The surface this binder covers is mostly helical: a patch of proline, isoleucine and leucine side chains, with a histidine among them and charged residues nearby. It belongs to a hemerythrin-like domain-containing protein from an uncultured Spirochaetaceae bacterium.

Target sequence: MELGTTNPSEHENLIVWEDRFLIGIPIIDDEHKYLVKLCNALYKAVMLGNNAVRKGAVSIALRECTDYVKIHFAHEEKLMQVCGYKDFDMHKMEHAEFAKTILEKSKNFEKETFHSSTEFVRFLYDWILSHITHTDRLYVDDLKAYLGKK

The starting design, an 80-residue minibinder: QLYAELTPAERAAALKGYRAAKRFYRRRGVPPDADAEAFKLTFLALYLNARDMPDLYREYYGEDEEEDEDDEEEVEALFQ

Backbone model:
Amino acid sequence: MELGTTNPSEHENLIVWEDRFLIGIPIIDDEHKYLVKLCNALYKAVMLGNNAVRKGAVSIALRECTDYVKIHFAHEEKLMQVCGYKDFDMHKMEHAEFAKTILEKSKNFEKETFHSSTEFVRFLYDWILSHITHTDRLYVDDLKAYLGKK
Amino acid sequence: QLYAELTPAERAAALKGYRAAKRFYRRRGVPPDADAEAFKLTFLALYLNARDMPDLYREYYGEDEEEDEDDEEEVEALFQ
Repeated sequence: MELGTTNPSEHENLIVWEDRFLIGIPIIDDEHKYLVKLCNALYKAVMLGNNAVRKGAVSIALRECTDYVKIHFAHEEKLMQVCGYKDFDMHKMEHAEFAKTILEKSKNFEKETFHSSTEFVRFLYDWILSHITHTDRLYVDDLKAYLGKK
Repeated sequence: QLYAELTPAERAAALKGYRAAKRFYRRRGVPPDADAEAFKLTFLALYLNARDMPDLYREYYGEDEEEDEDDEEEVEALFQ
């Protein structure tokens, strides 16, 4: 009787990986898949019913997600730098701004309510998905051109 | 950059990256020659990681499982 109020995606995964997310660099695509997995794990932690268990699980999942984001960005920035991608500085600035934002939000985590935690997960999801599907595609052709000239 | 111009440290990083790229493909059940460009992109990314970010490489991609002398000739061919 709960039409439109219960959805398996709300209780299992926020993001279902799709092949349309692939950019064509296999190791980076694997990193993107892992970021989606970490975002889904954070979402599942936020949805836990027991408050004490939820706070501990969210803290762990958030740290894993934010740590890996920084590692992924460093890897992409090396590739962009080596291939001479013309918009490298702008792309790196977007990475830095996001990393600063997630760090700032993470520091206030002990004061998080259920509502603010779900808003933060939605923010991470929206940013990550937009970045991997649109922004990361922009350097791929330059990297392929660099590889062909070797 | 020609393979001959690499320092010994750079050649070691290239071997690590090549072996990591082979592991990446093996674990996914995809032959490396199914898409040579994709394999070279994977190799390049892992080589640069091992070369320039060795602590990060060791933490996330590093595994010392094989010592195959044929790897050096195969790596040299990738710099063609």

Every structure and effect here comes from a model's prediction and assessment of the interface, not from measurement. Each trial mutates the parent, the best design so far, and its mutations carry forward only if it ranks higher.

Trial 1, p.Phe24Lys in the binder's first helix, is predicted to weaken binding greatly. Phe24 rests against the target's Pro26, Ile27 and Asp30, and with lysine there the binder cannot be placed reliably. A flexible, charged chain is probably a poor cover for proline and isoleucine.

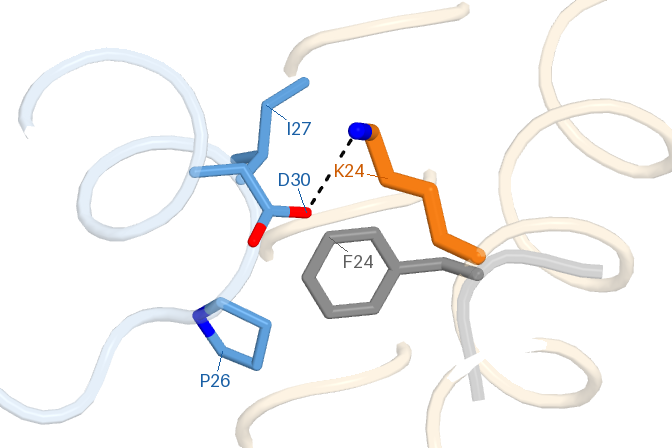
The p.Phe24Lys site, with the old side chain gray, the new one orange, and target Pro26, Ile27 and Asp30 blue. Dashes in these pictures mark polar contacts in a single prediction; the text follows the consensus of the predictions, so the two can differ.

Trial 2 makes p.Thr42Ser in the second helix and ranks lower. Both side chains only graze target Pro26 and Ile27, so local contacts offer little explanation. Farther off, binder Met53 loses touch with target Lys78.

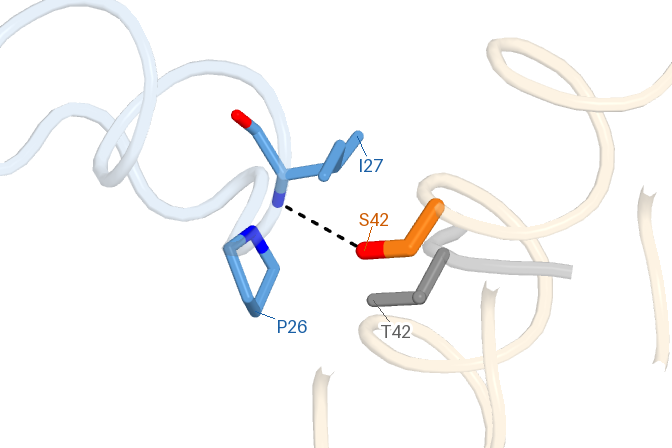
The p.Thr42Ser mutation beside target Pro26 and Ile27.

With p.Thr42Asn, trial 3 leaves predicted affinity about the same. Asparagine settles against target Pro26 and Ile27 and hydrogen-bonds to the Ile27 backbone, but binder Lys40 leaves target Leu147. The gain and loss may cancel, and threonine stays.

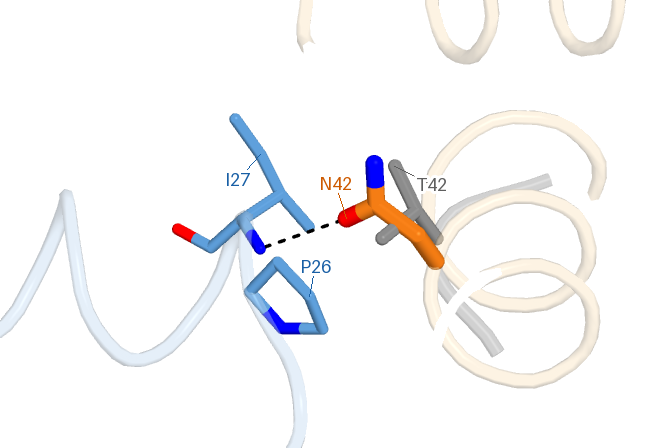
The p.Thr42Asn mutation beside target Pro26 and Ile27.

Trial 4, p.Glu37Phe in the second helix, is predicted to bind far worse. The glutamate forms a salt bridge with target Lys144, which an uncharged ring cannot do. The mutant has no dependable docking arrangement, perhaps because of the lost charge or the added bulk.

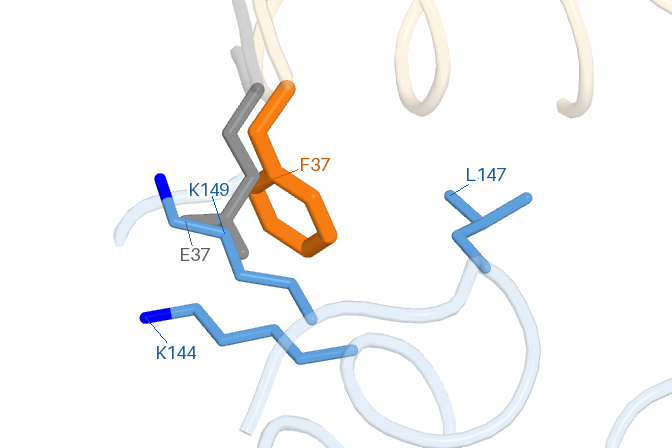
The p.Glu37Phe site with target Lys144, Leu147 and Lys149.

In trial 5, p.Phe24Tyr sharply decreases predicted affinity. Tyrosine adds only a hydroxyl to the ring covering target Pro26, Ile27 and Asp30, yet the binder's placement becomes uncertain. The site may lack room or a partner for that polar tip.

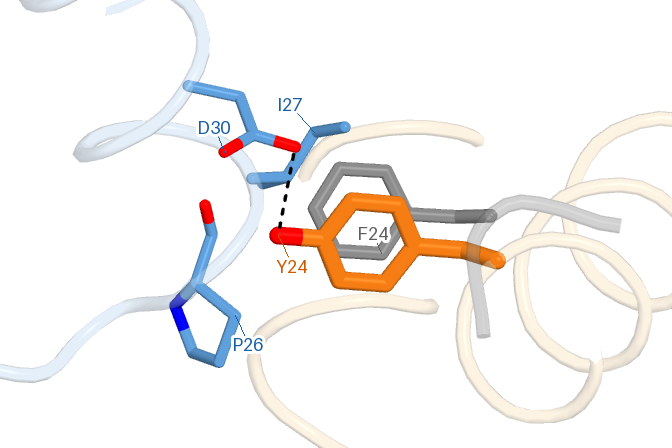
The p.Phe24Tyr site with target Pro26, Ile27 and Asp30.

Trial 6 pairs p.Ala45Glu in the second helix with p.Met53Ala in the following loop, and ranks far lower. In the parent, Ala45 touches target Leu79 and hydrogen-bonds through its backbone to His75, while Met53 lies along target Ala74, His75 and Lys78. No convincing complex emerges for the mutant. Burying a charge, removing methionine's packing, or both could be responsible.

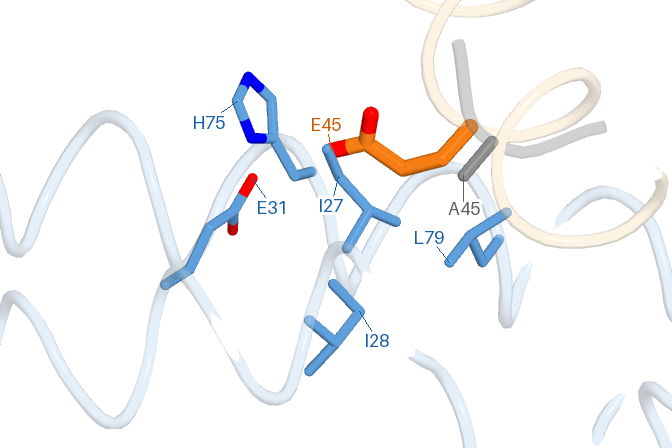
The p.Ala45Glu mutation among target Ile27, Ile28, Glu31, His75 and Leu79.

Trial 7 combines p.Leu41Met and p.Phe79Asp and is predicted to bind much worse, with no trustworthy placement. Binder Leu41, in the second helix, nestles among target Ile25, Leu143, Lys144 and Leu147, where methionine may fit less well. Binder Phe79, in the fourth helix, has no lasting target contact, but a charge there might disturb the binder's own fold.

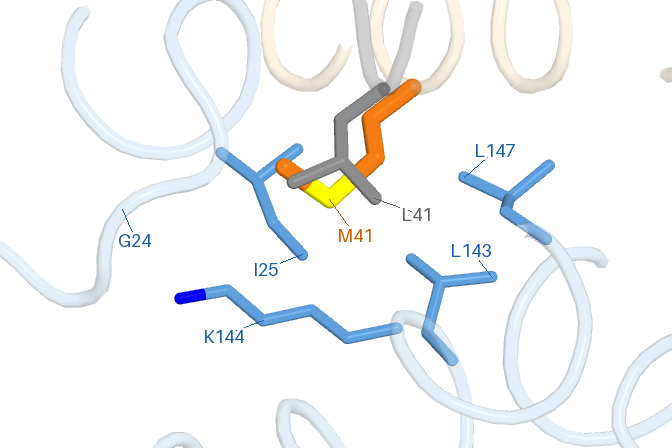
The p.Leu41Met mutation among target Gly24, Ile25, Leu143, Lys144 and Leu147.

Trial 8 combines p.Ala45Val and p.Tyr60Lys and is predicted to strengthen binding, so both enter the parent. Val45 lacks alanine's backbone hydrogen bond but packs against target Ile27, His75 and Leu79. In the third helix, Lys60 keeps tyrosine's contact with target Ile71 and gives up the one with Tyr68.

Neighbors adjust too: binder Thr42 now meets target Ile27, and binder Leu44 trades target Tyr146 for Leu79. Valine plausibly fills a hydrophobic gap, although neither mutation is tested alone.

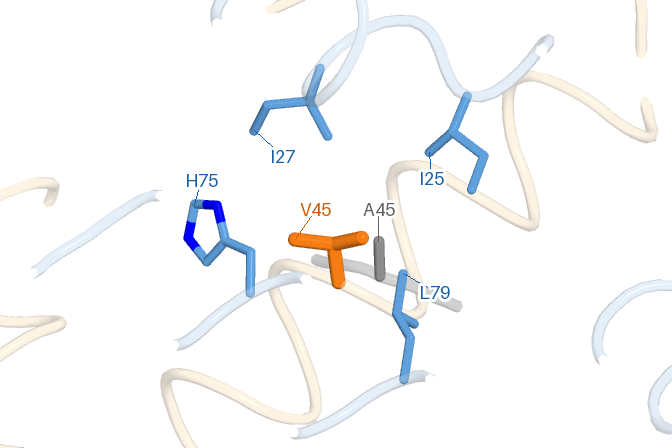
The p.Ala45Val mutation among target Ile25, Ile27, His75 and Leu79.

Trial 9 introduces p.Thr7Ser and p.Glu37Gly, and predicted affinity decreases steeply. Position 7, in a binder loop, has no steady partner on the target either way. Gly37 loses the salt bridge to target Lys144, and binder Ala38 and Leu44 release target Pro26 and Leu79, respectively. Glycine may also loosen the second helix, making it the likelier cause.

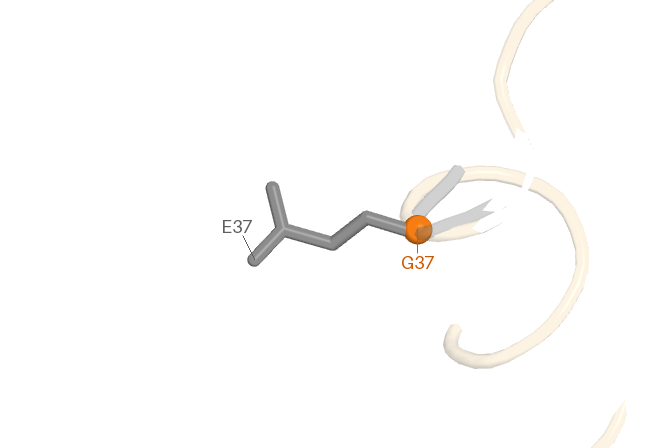
The p.Glu37Gly site, with the old binder laid onto the new pose and no target residue close enough to draw.

Trial 10, p.Met53Asp, ranks lower. The loop exchanges methionine's contact with target Ala74 for a salt bridge to Lys78. An exposed charge pair competes with water and may be worth less than the nonpolar contact it replaces.

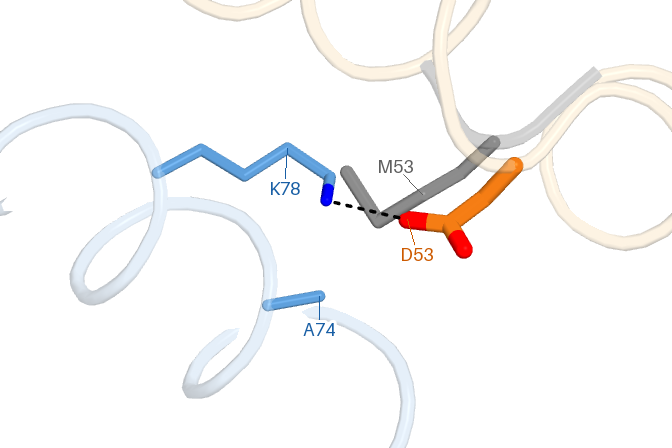
The p.Met53Asp mutation beside target Ala74 and Lys78.

Trial 11 makes p.Ala4Ser, and the ranking hardly moves. Neither residue at this loop position engages the target consistently, and the parent keeps alanine.

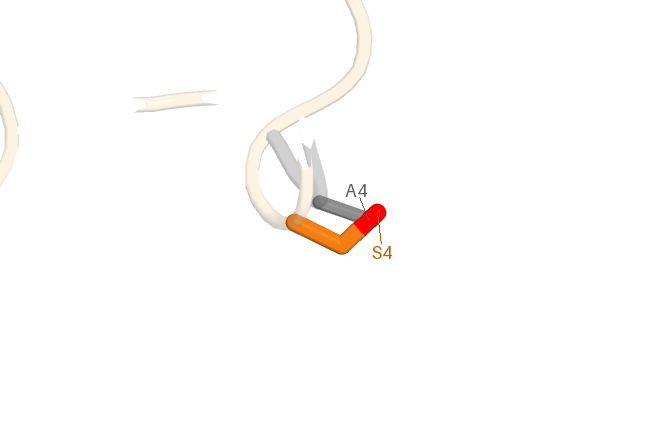
The p.Ala4Ser site, with no target residue near enough to show.

Together, p.Phe24Val and p.Leu44Ile in trial 12 are predicted to weaken binding severely. Val24 loses the ring's hold on target Pro26, Ile27 and Asp30. Ile44 touches target Leu147 instead of Leu79, and binder Asn49 stops packing against target His75. The earlier results at position 24 suggest valine is too short, though isoleucine may contribute.

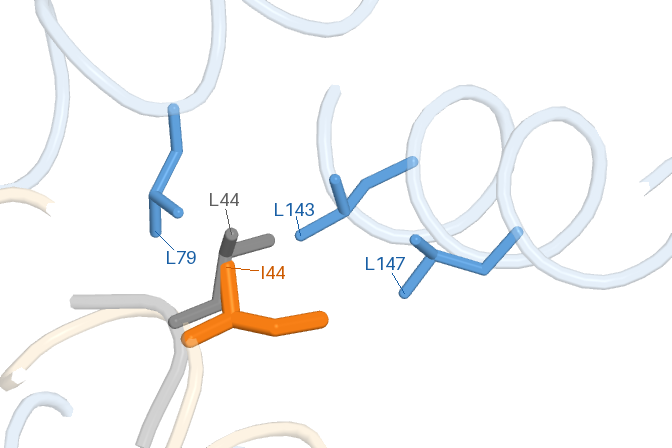
The p.Leu44Ile site with target Leu79, Leu143 and Leu147.

Trial 13, p.Arg28Gln in the first helix, is predicted to bind better and becomes the parent. A salt bridge to target Asp30 gives way to a hydrogen bond with the same residue, and binder Leu44 adds a contact with target Leu147. The shorter, neutral side chain may let the helices sit more snugly while still partnering the aspartate.

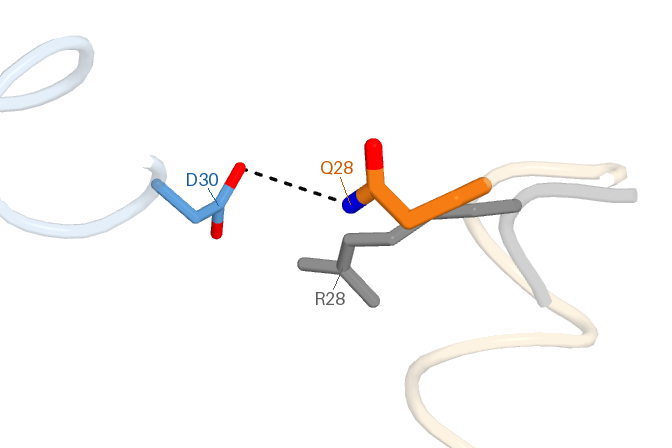
The p.Arg28Gln mutation beside target Asp30.

Trial 14 joins p.Thr42Asn with p.Asn49Ala, both in the second helix, and ranks far lower. Where threonine touched only target Ile27, Asn42 adds Pro26 and the backbone hydrogen bond. Ala49, however, cannot keep asparagine's hydrogen bond to target His75. Binder Leu41, Leu44 and Val45 also lose target Ile25, Leu79 and His75, respectively, suggesting a poorly seated helix.

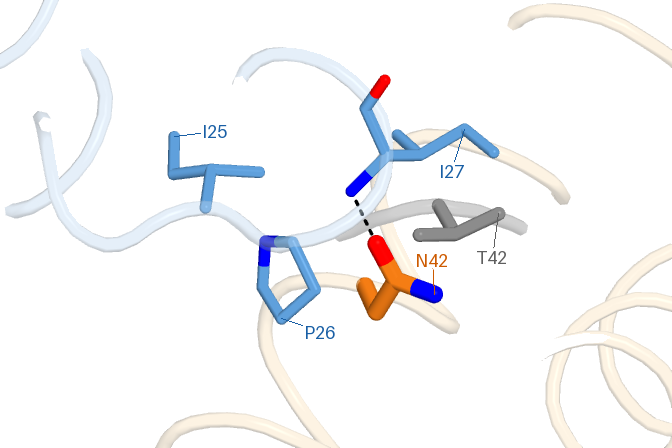
The p.Thr42Asn half of the pair, with target Ile25, Pro26 and Ile27.

Trial 15 applies p.Thr42Asn alone, and predicted affinity decreases greatly. The hydrogen bond to target Ile27 forms again, but the binder shifts, and its Leu44, Val45 and Leu48 part from target Leu79, His75 and Lys78, respectively. New contacts, including a salt bridge from binder Lys60 to target Glu31, apparently do not compensate. This mutation was neutral in the starting design, so its cost seems to depend on the changes adopted since.

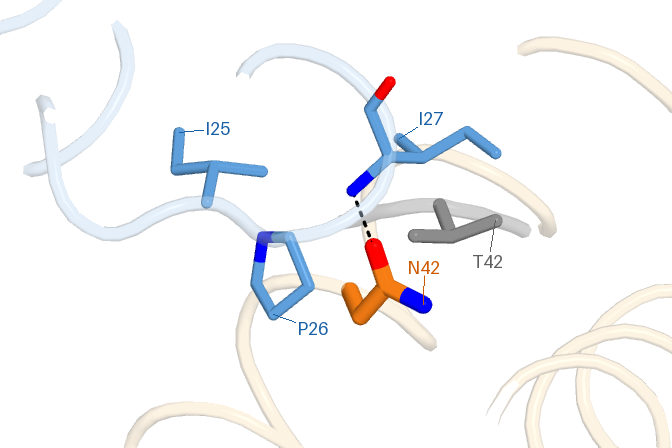
The p.Thr42Asn mutation with target Ile25, Pro26 and Ile27.

Trial 16 places p.Met53Asp in the current parent and is predicted to bind worse. Aspartate gives up the packing against target Ala74 and this time only brushes Ala74 and Lys78, although binder Glu37 regains its salt bridge to target Lys144. Both aspartate trials point to the value of methionine's nonpolar reach.

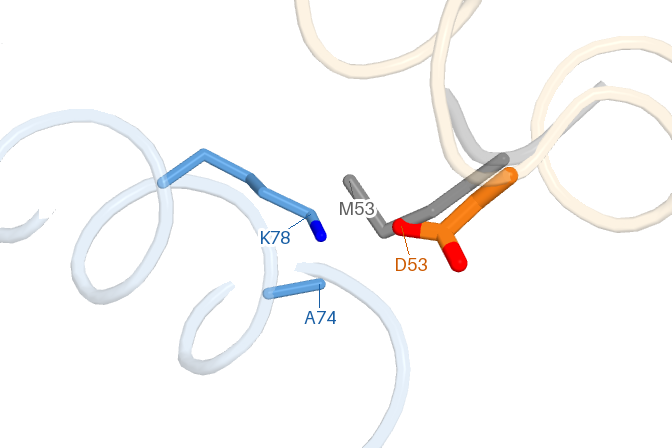
The p.Met53Asp site with target Ala74 and Lys78.

Trial 17 makes p.Arg11Lys in the first helix and p.Tyr57Phe in the third, leaving predicted binding essentially unchanged. Both are conservative swaps with no persistent target contact before or after, and neither is kept.

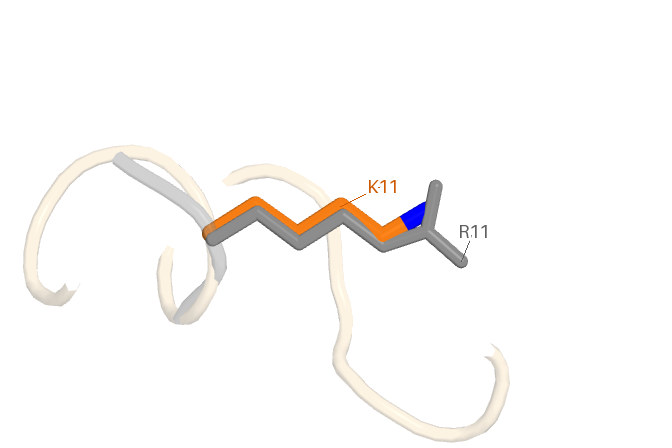
The p.Arg11Lys site, with no target residue near enough to show.

The best design is the one from trial 13, carrying p.Arg28Gln, p.Ala45Val and p.Tyr60Lys. It ranks far higher than the start, and its interface is predicted with confidence.

Its sequence: QLYAELTPAERAAALKGYRAAKRFYRRQGVPPDADAEAFKLTFLVLYLNARDMPDLYREKYGEDEEEDEDDEEEVEALFQ

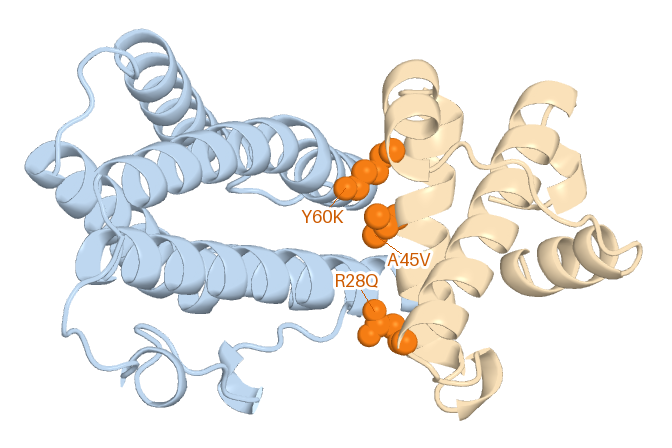
The whole final complex, with the target pale blue, the binder pale orange, and side chains that differ from the start as orange spheres.

Against this target, the predictions favor a hydrophobic center with well-placed polar partners. Binder position 24 wants phenylalanine over target Pro26 and Ile27. The second helix lays Leu41, Leu44, Val45, Leu46 and Leu48 across the target's nonpolar patch, with valine favored in combination with Lys60, and binder Met53 extends that cover to target Ala74. Among the binder's polar residues, Gln28 suits target Asp30 better than arginine, Asn49 hydrogen-bonds to target His75, and the untested Asp52 and Glu59 pair with target Lys78 and Lys70.

The predictions also favor keeping the binder's Thr42 and Glu37, even though Glu37 has no steady contact in the final complex. They argue against lysine or tyrosine at binder position 24 and aspartate at 53 and, less certainly because these came in pairs, against valine at 24, glycine at 37 and glutamate at 45. In these models, an extra hydrogen bond or salt bridge is a poor trade when it costs hydrophobic packing.